# Fitting a helical minibinder to an ArsR family regulator

A protein surface that mixes oily side chains with charges and exposed backbone poses an awkward problem: a partner must cover the hydrocarbon while compensating any polar groups it takes away from water. This site on an ArsR family transcriptional regulator from Halobellus is such a surface, and an 80-residue minibinder faced it with its first and third helices. All structures and effects on binding described here were judged from a computer model of the complex, and none was measured.

Target sequence: MNERLSVSSFDEQLTAISNLERRRLLLALLNATRNGGLPLDAGAIESDIDERRRRIQLTHVHLPKLVSGGYVDQPRKGSPDRQRLLVTDGPRFDEIRPLLELLEANRGLLPEDWK

Starting binder: SLLKTLINIAESVLDYFEENLDKDRPEVRKAIKDLKEVLKEAEAIYNSGSTDDEELARIYAKIIAVLLKALIIALDIIAQ

A model of the two together, with the target as the first chain:
């Protein structure tokens, strides 16, 4: 238990933030956990890609990956409105929080296409 | 403390680089070298219990810059 960070856990964190849409979503969740903005509409987060394409990617690729990894929860019963993709922080979110805090605190140092 | 948090993240990144990334890439070798150097300095400052504001500001900036460059390298490789 008392190791260097679990190899699979840190590898999983890097994979989770390796995509711009997942990175933006996780950073938005970080802010929402601090400022009381949960549940968060993942579909409302700023993106450079077409809204229809982004919604498909969120629904079928990104949210399943983040939910499977335990970083995000998606409450199914709380969404009678199909326009909203409501999410909350998942049971493993605190594991990735230090990495997300580093990125958020240093946004000005990140490349334009990383934020 | 902020310094301890930065040290912990940098150690995880260094371990990831040494265990998972191709050291034939010059950017990987440089990141490993830079991480080791900044960790040595940061750990010395942390262990000293320093409260010197100028010293702390300098090491924060240095470890953050090294960390962010390394993270960008790793994530770009993973995204390939």
């Amino acid at each position: 238990m008392n190791e260097r960070l679990s190899v699979s856990s840190f590898d999983e964190q890097l994979t989770a933030i390796s995509n711009l849409e997942r990175r933006r979503l996780l950073l938005a969740l970080l802010n929402a956990t601090r400022n009381g903005g949960l549940p968060l509409d993942a579909g409302a987060i700023e993106s450079d890609i077409d809204e229809r394409r982004r919604r498909i990617q969120l629904t079928h690729v990104h949210l399943p990956k983040l939910v499977s990894g335990g970083y995000v929860d998606q409450p199914r019963k709380g969404s009678p409105d199909r326009q909203r993709l409501l999410v909350t922080d998942g049971p493993r979110f605190d594991e990735i929080r230090p990495l997300l805090e580093l990125l958020e605190a240093n946004r000005g140092l990140l490349p334009e296409d990383w934020k | 403390s902020l310094l301890k948090t930065l040290i912990n993240i940098a150690e995880s990144v260094l371990d990831y680089f040494e265990e998972n990334l191709d050291k034939d890439r010059p950017e990987v070798r440089k990141a490993i070298k830079d991480l080791k150097e900044v960790l040595k300095e940061a750990e010395a400052i942390y262990n000293s219990g320093s409260t010197d504001d100028e010293e702390l500001a300098r090491i924060y900036a240095k470890i953050i810059a090294v960390l962010l460059k390394a993270l960008i390298i790793a994530l770009d490789i993973i995204a390939q």

Each mutant was compared with the template, meaning the best design up to that point.

## Helix 1 and the target's N-terminal region

Changing asparagine 20 to arginine was predicted to be highly advantageous. The asparagine, on binder helix 1, had no stable partner, whereas arginine lay against the target's Val7 and formed a salt bridge with its Asp11. Greater reach and a positive charge probably suited this acidic spot. Elsewhere, binder Asn8 and Glu11 met target Glu3 and Arg4, respectively, and binder Ser12 gained a hydrogen bond to the backbone of target Leu5. This mutant became the template.

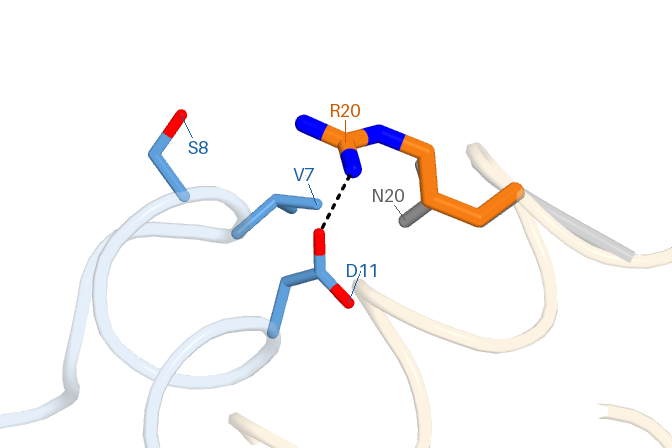
Binder asparagine 20 (gray) to arginine (orange), with target Val7, Ser8 and Asp11 in blue. In every panel, a dashed line is a polar contact in that particular model; only those that persist from model to model count as bonds in the text.

Serine 12 to asparagine, together with leucine 75 to isoleucine, was predicted to be helpful. Binder Asn12 kept serine's backbone hydrogen bond and its contact with target Phe10, and also packed against Leu5. On helix 3, Ile75 met the same target residues as leucine had: Leu14, Ile17, Ser18 and Trp114. Either change might have improved the fit, and both were carried forward.

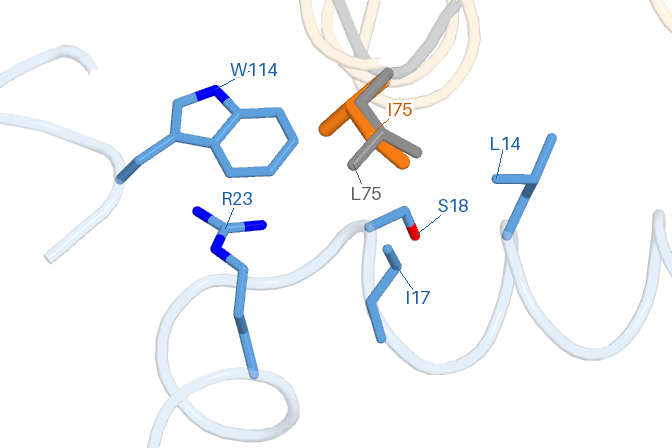
Leucine 75 to isoleucine, beside target Leu14, Ile17, Ser18 and Trp114.

A mutant combining asparagine 12 to valine with isoleucine 64 to valine was expected to be a weaker binder. Val12 still touched target Leu5 and Phe10, but its hydrocarbon side chain could not hydrogen-bond to the backbone. On helix 3, position 64 traded target Leu102 for Asn106. The missing bond may have mattered, even though binder Tyr16 gained one to target Asp11, but the two changes could not be judged separately. Neither was kept.

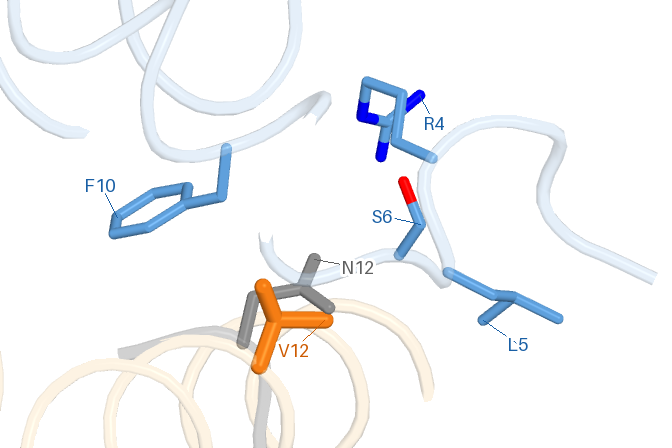
Asparagine 12 to valine, near target Arg4, Leu5, Ser6 and Phe10.

On its own, asparagine 12 to tyrosine was predicted to be very damaging. The ring touched target Leu5, but the backbone hydrogen bond and this position's contact with Phe10 were gone. Tyrosine's hydroxyl probably lay too far out to replace a compact amide, and the template retained Asn12.

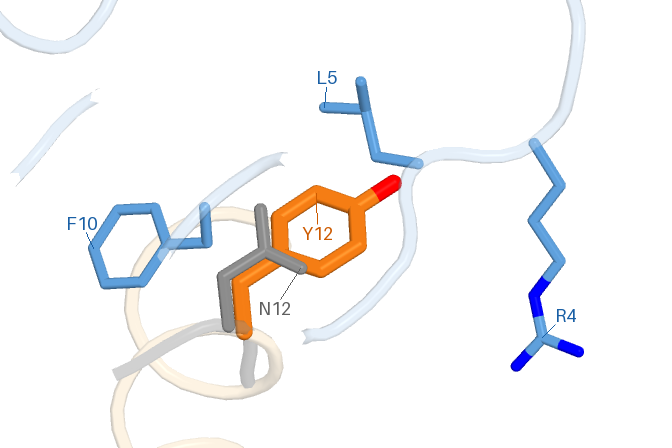
Asparagine 12 to tyrosine, with target Arg4, Leu5 and Phe10.

## The central patch and its margins

Pairing arginine 20 to lysine with isoleucine 75 to glutamate was predicted to be severely harmful. Lysine preserved the salt bridge to target Asp11. Glutamate formed one with target Arg23, but gave up Leu14 and Ile17. Lost hydrophobic packing seemed the likelier cause, although lysine was never tested alone. Both changes were dropped.

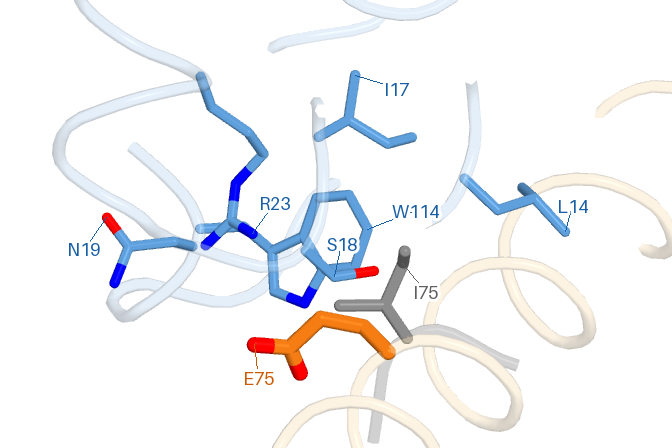
Isoleucine 75 to glutamate, among target Leu14, Ile17, Arg23 and Trp114.

Leucine 71 to tryptophan, on helix 3, was expected to give a far weaker binder. Leucine had rested against target Leu99, whereas the mutant could not be placed reliably, leaving no trustworthy new contacts to interpret. The double ring may simply have been too large. Leucine stayed.

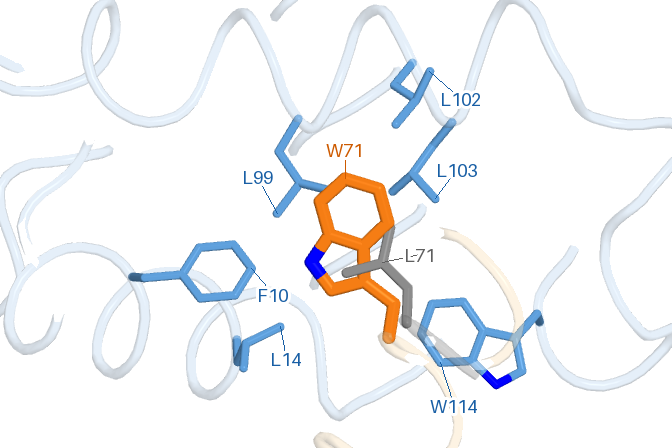
Leucine 71 to tryptophan, with target Phe10, Leu99, Leu102 and Trp114.

Back on helix 1, aspartate 15 to asparagine was predicted to be tolerated, with no clear gain. Removing the charge replaced a salt bridge to target Arg4 with a glancing contact at Val7. That bridge was perhaps worth little, as is common where water competes for the charges. The template was unchanged.

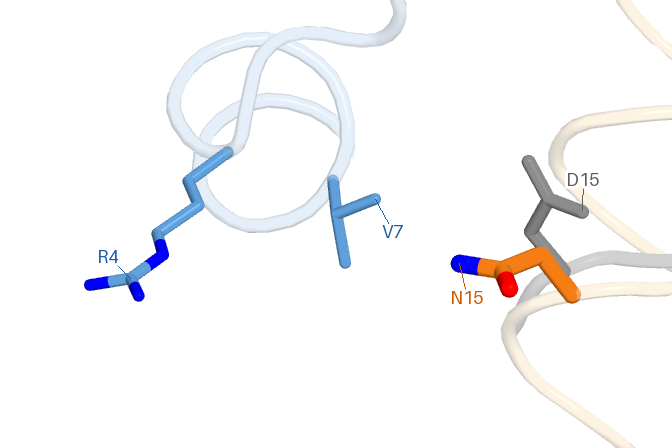
Aspartate 15 to asparagine, near target Arg4 and Val7.

Lysine 4 to leucine, combined with isoleucine 75 to arginine, was predicted to be highly damaging. Neither residue at position 4, on helix 1, engaged the target consistently. Binder Arg75 found a salt bridge with target Asp113, but lost Leu14 and Ile17 and brought its positive charge close to Arg23. Poorer packing and repulsion plausibly explained the result, though a cost from position 4 could not be excluded. The pair was set aside.

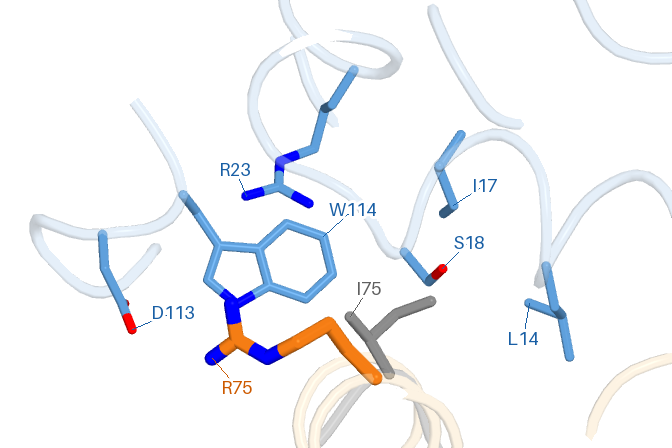
Isoleucine 75 to arginine, with target Leu14, Ile17, Arg23 and Asp113.

A much weaker binder was expected from leucine 71 to tyrosine. In place of leucine's contact with target Leu99, the model offered no dependable arrangement. As with tryptophan, this suggested too little room for an aromatic ring, and the change was not kept.

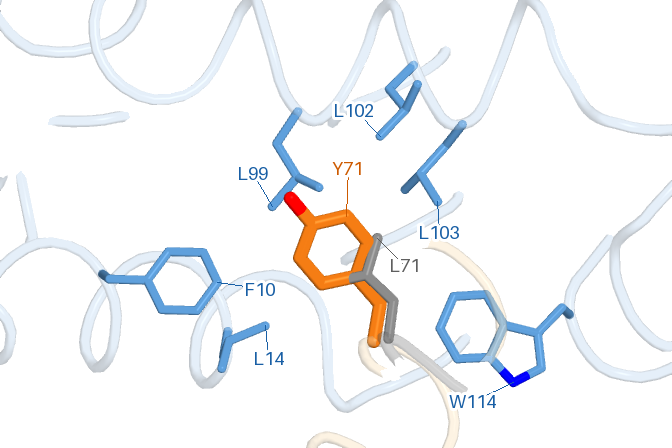
Leucine 71 to tyrosine, among target Phe10, Leu99, Leu102 and Leu103.

Lysine 4 to threonine was predicted to be harmless but brought no advantage. Neither side chain made a lasting contact with the target, which probably explained the indifference to length and charge. The template kept lysine.

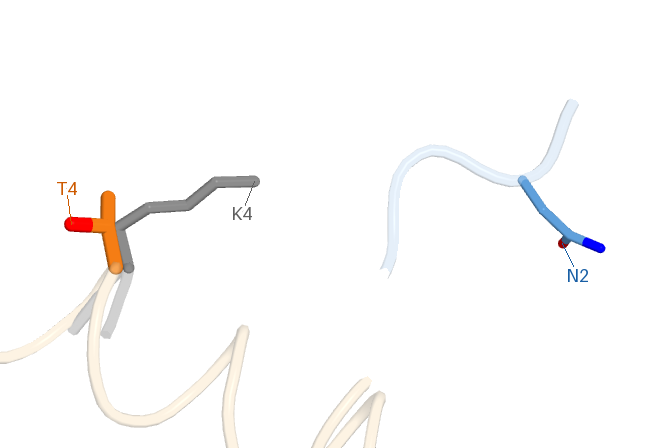
Lysine 4 to threonine, shown with target Asn2.

## The end of helix 3

The change of isoleucine 78 to tryptophan was predicted to be very harmful. Isoleucine had lain against target Leu14 and Ser18, while the tryptophan mutant's placement was uncertain. A bulky ring might have kept the helices apart, but no reliable contacts could confirm this. Isoleucine remained.

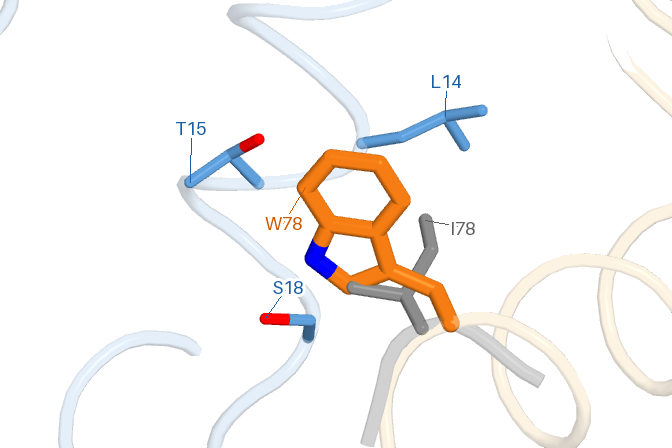
Isoleucine 78 to tryptophan, beside target Leu14, Thr15 and Ser18.

One position along, alanine 79 to asparagine was predicted to be advantageous. Alanine had only grazed target Ser18, whereas the longer amide hydrogen-bonded to that residue's backbone, a plausible source of the gain. Binder Ile78 lost its own contact with Ser18, while binder Tyr16 and Leu68 picked up target Phe10 and Leu110, respectively. This mutant became the template.

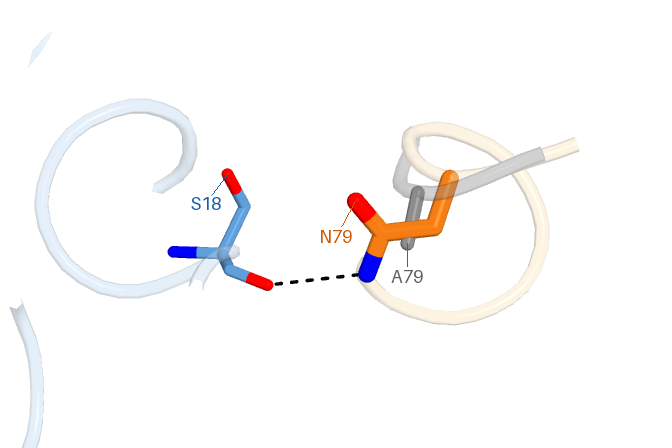
Alanine 79 to asparagine, next to target Ser18.

## The hydrophobic faces of both helices

Leucine 71 to isoleucine was predicted to be tolerated, leaving the design about level. Packing against target Leu99 gave way to light touches on Leu14, Ile17, Leu99, Leu102 and Trp114, and binder Ile9 also lost contact with Leu99. Unlike the aromatic residues, isoleucine preserved leucine's volume, which apparently mattered more than branching. It was not adopted.

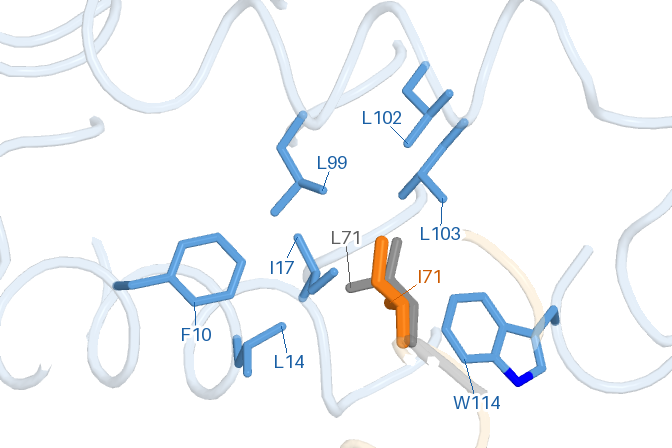
Leucine 71 to isoleucine, amid target Leu14, Ile17, Leu99, Leu102 and Trp114.

On helix 1, valine 13 to tyrosine was predicted to be severely damaging. Both side chains met target Phe10, but the surroundings shifted. Binder Asn8 lost a hydrogen bond to the backbone of target Asn2, and binder Ile9 parted from target Pro98 and Leu99. Binder Tyr16 did gain a hydrogen bond to target Asp11, and binder Leu71 reached target Ile17 and Leu103. The larger ring may have levered the early part of helix 1 away, outweighing those gains. Valine was retained.

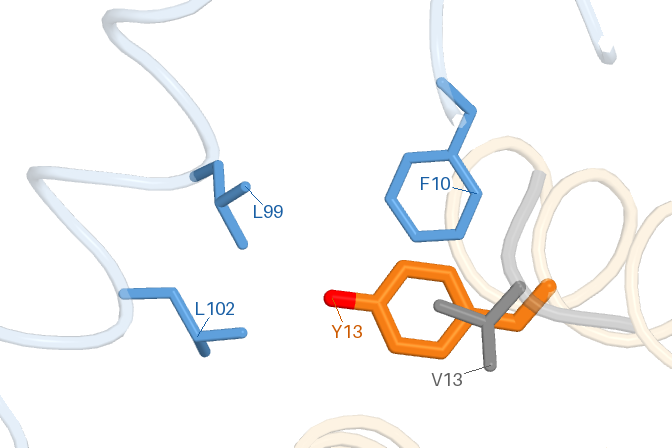
Valine 13 to tyrosine, with target Phe10, Leu99 and Leu102.

Isoleucine 9 to leucine was expected to give an equally good binder. Both isomers covered target Pro98, Leu99 and Leu102, suggesting that either shape suited this patch. Binder Asn8 lost its hydrogen bond to target Asn2, and binder Leu68 its contact with target Leu110, at no evident cost. The template kept isoleucine.

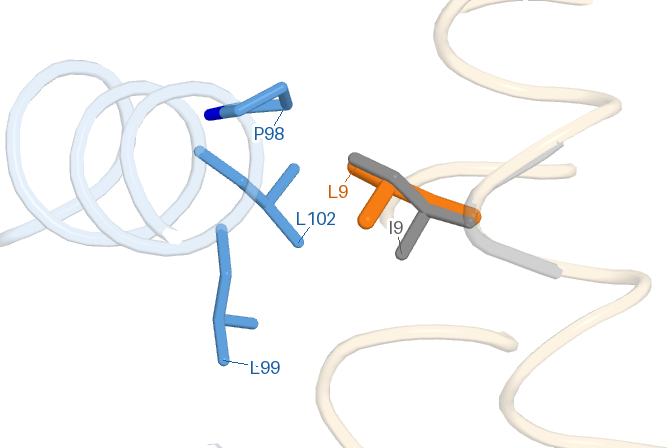
Isoleucine 9 to leucine, beside target Pro98, Leu99 and Leu102.

Changing isoleucine 75 to tyrosine was predicted to be highly harmful. Like glutamate and arginine, tyrosine kept target Ser18 and Trp114 but lost Leu14 and Ile17. Binder Asn8, Ile9 and Asn12 also gave up interactions with target Asn2, Leu99 and Leu5, respectively. Since this change came alone and added no charge, it suggested that shape mattered here. It was not carried forward.

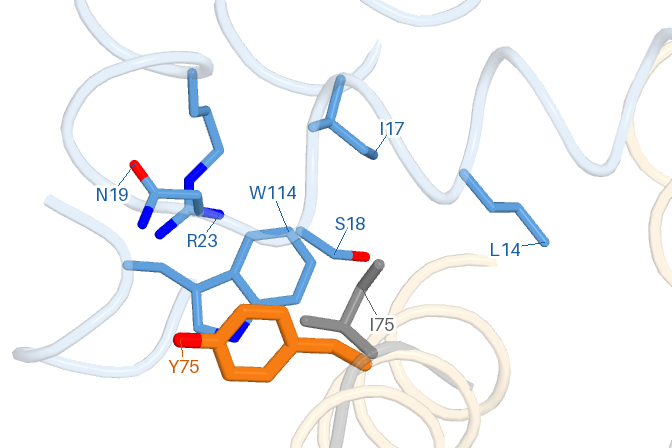
Isoleucine 75 to tyrosine, among target Leu14, Ile17, Ser18 and Trp114.

## The whole interface

The best design combined serine 12 to asparagine, asparagine 20 to arginine, leucine 75 to isoleucine and alanine 79 to asparagine. It was expected to be a far stronger binder than the start, and its interface was modelled with confidence.

Final binder: SLLKTLINIAENVLDYFEERLDKDRPEVRKAIKDLKEVLKEAEAIYNSGSTDDEELARIYAKIIAVLLKALIIAIDIINQ

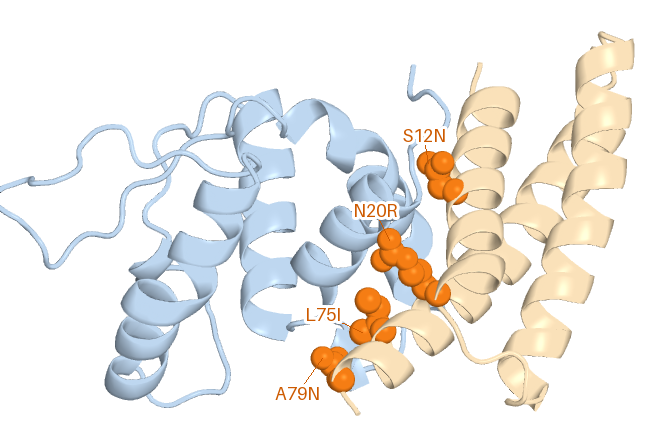
The final complex, with the target pale blue, the binder pale orange and side chains that differ from the start as orange spheres.

The predictions favored a center of modestly sized aliphatic side chains on the binder. That meant isoleucine or leucine at 9 and 71 near target Leu99, valine at 13 against target Phe10, and isoleucine at 75 and 78 along the target helix bearing Leu14. Around this center, they favored polar groups with suitable reach: arginine at 20 for target Asp11, asparagine at 79 for the backbone of target Ser18, and a small hydrogen-bonding residue such as asparagine at 12 for the backbone of target Leu5. Binder positions 4 and 15 appeared more forgiving.

The predictions argued against large aromatic rings at binder positions 12, 13, 71, 75 and 78. They also disfavored charge at 75, although it was tried only in double mutants: a new salt bridge there seemed a poor trade for covering the target's Leu14 and Ile17.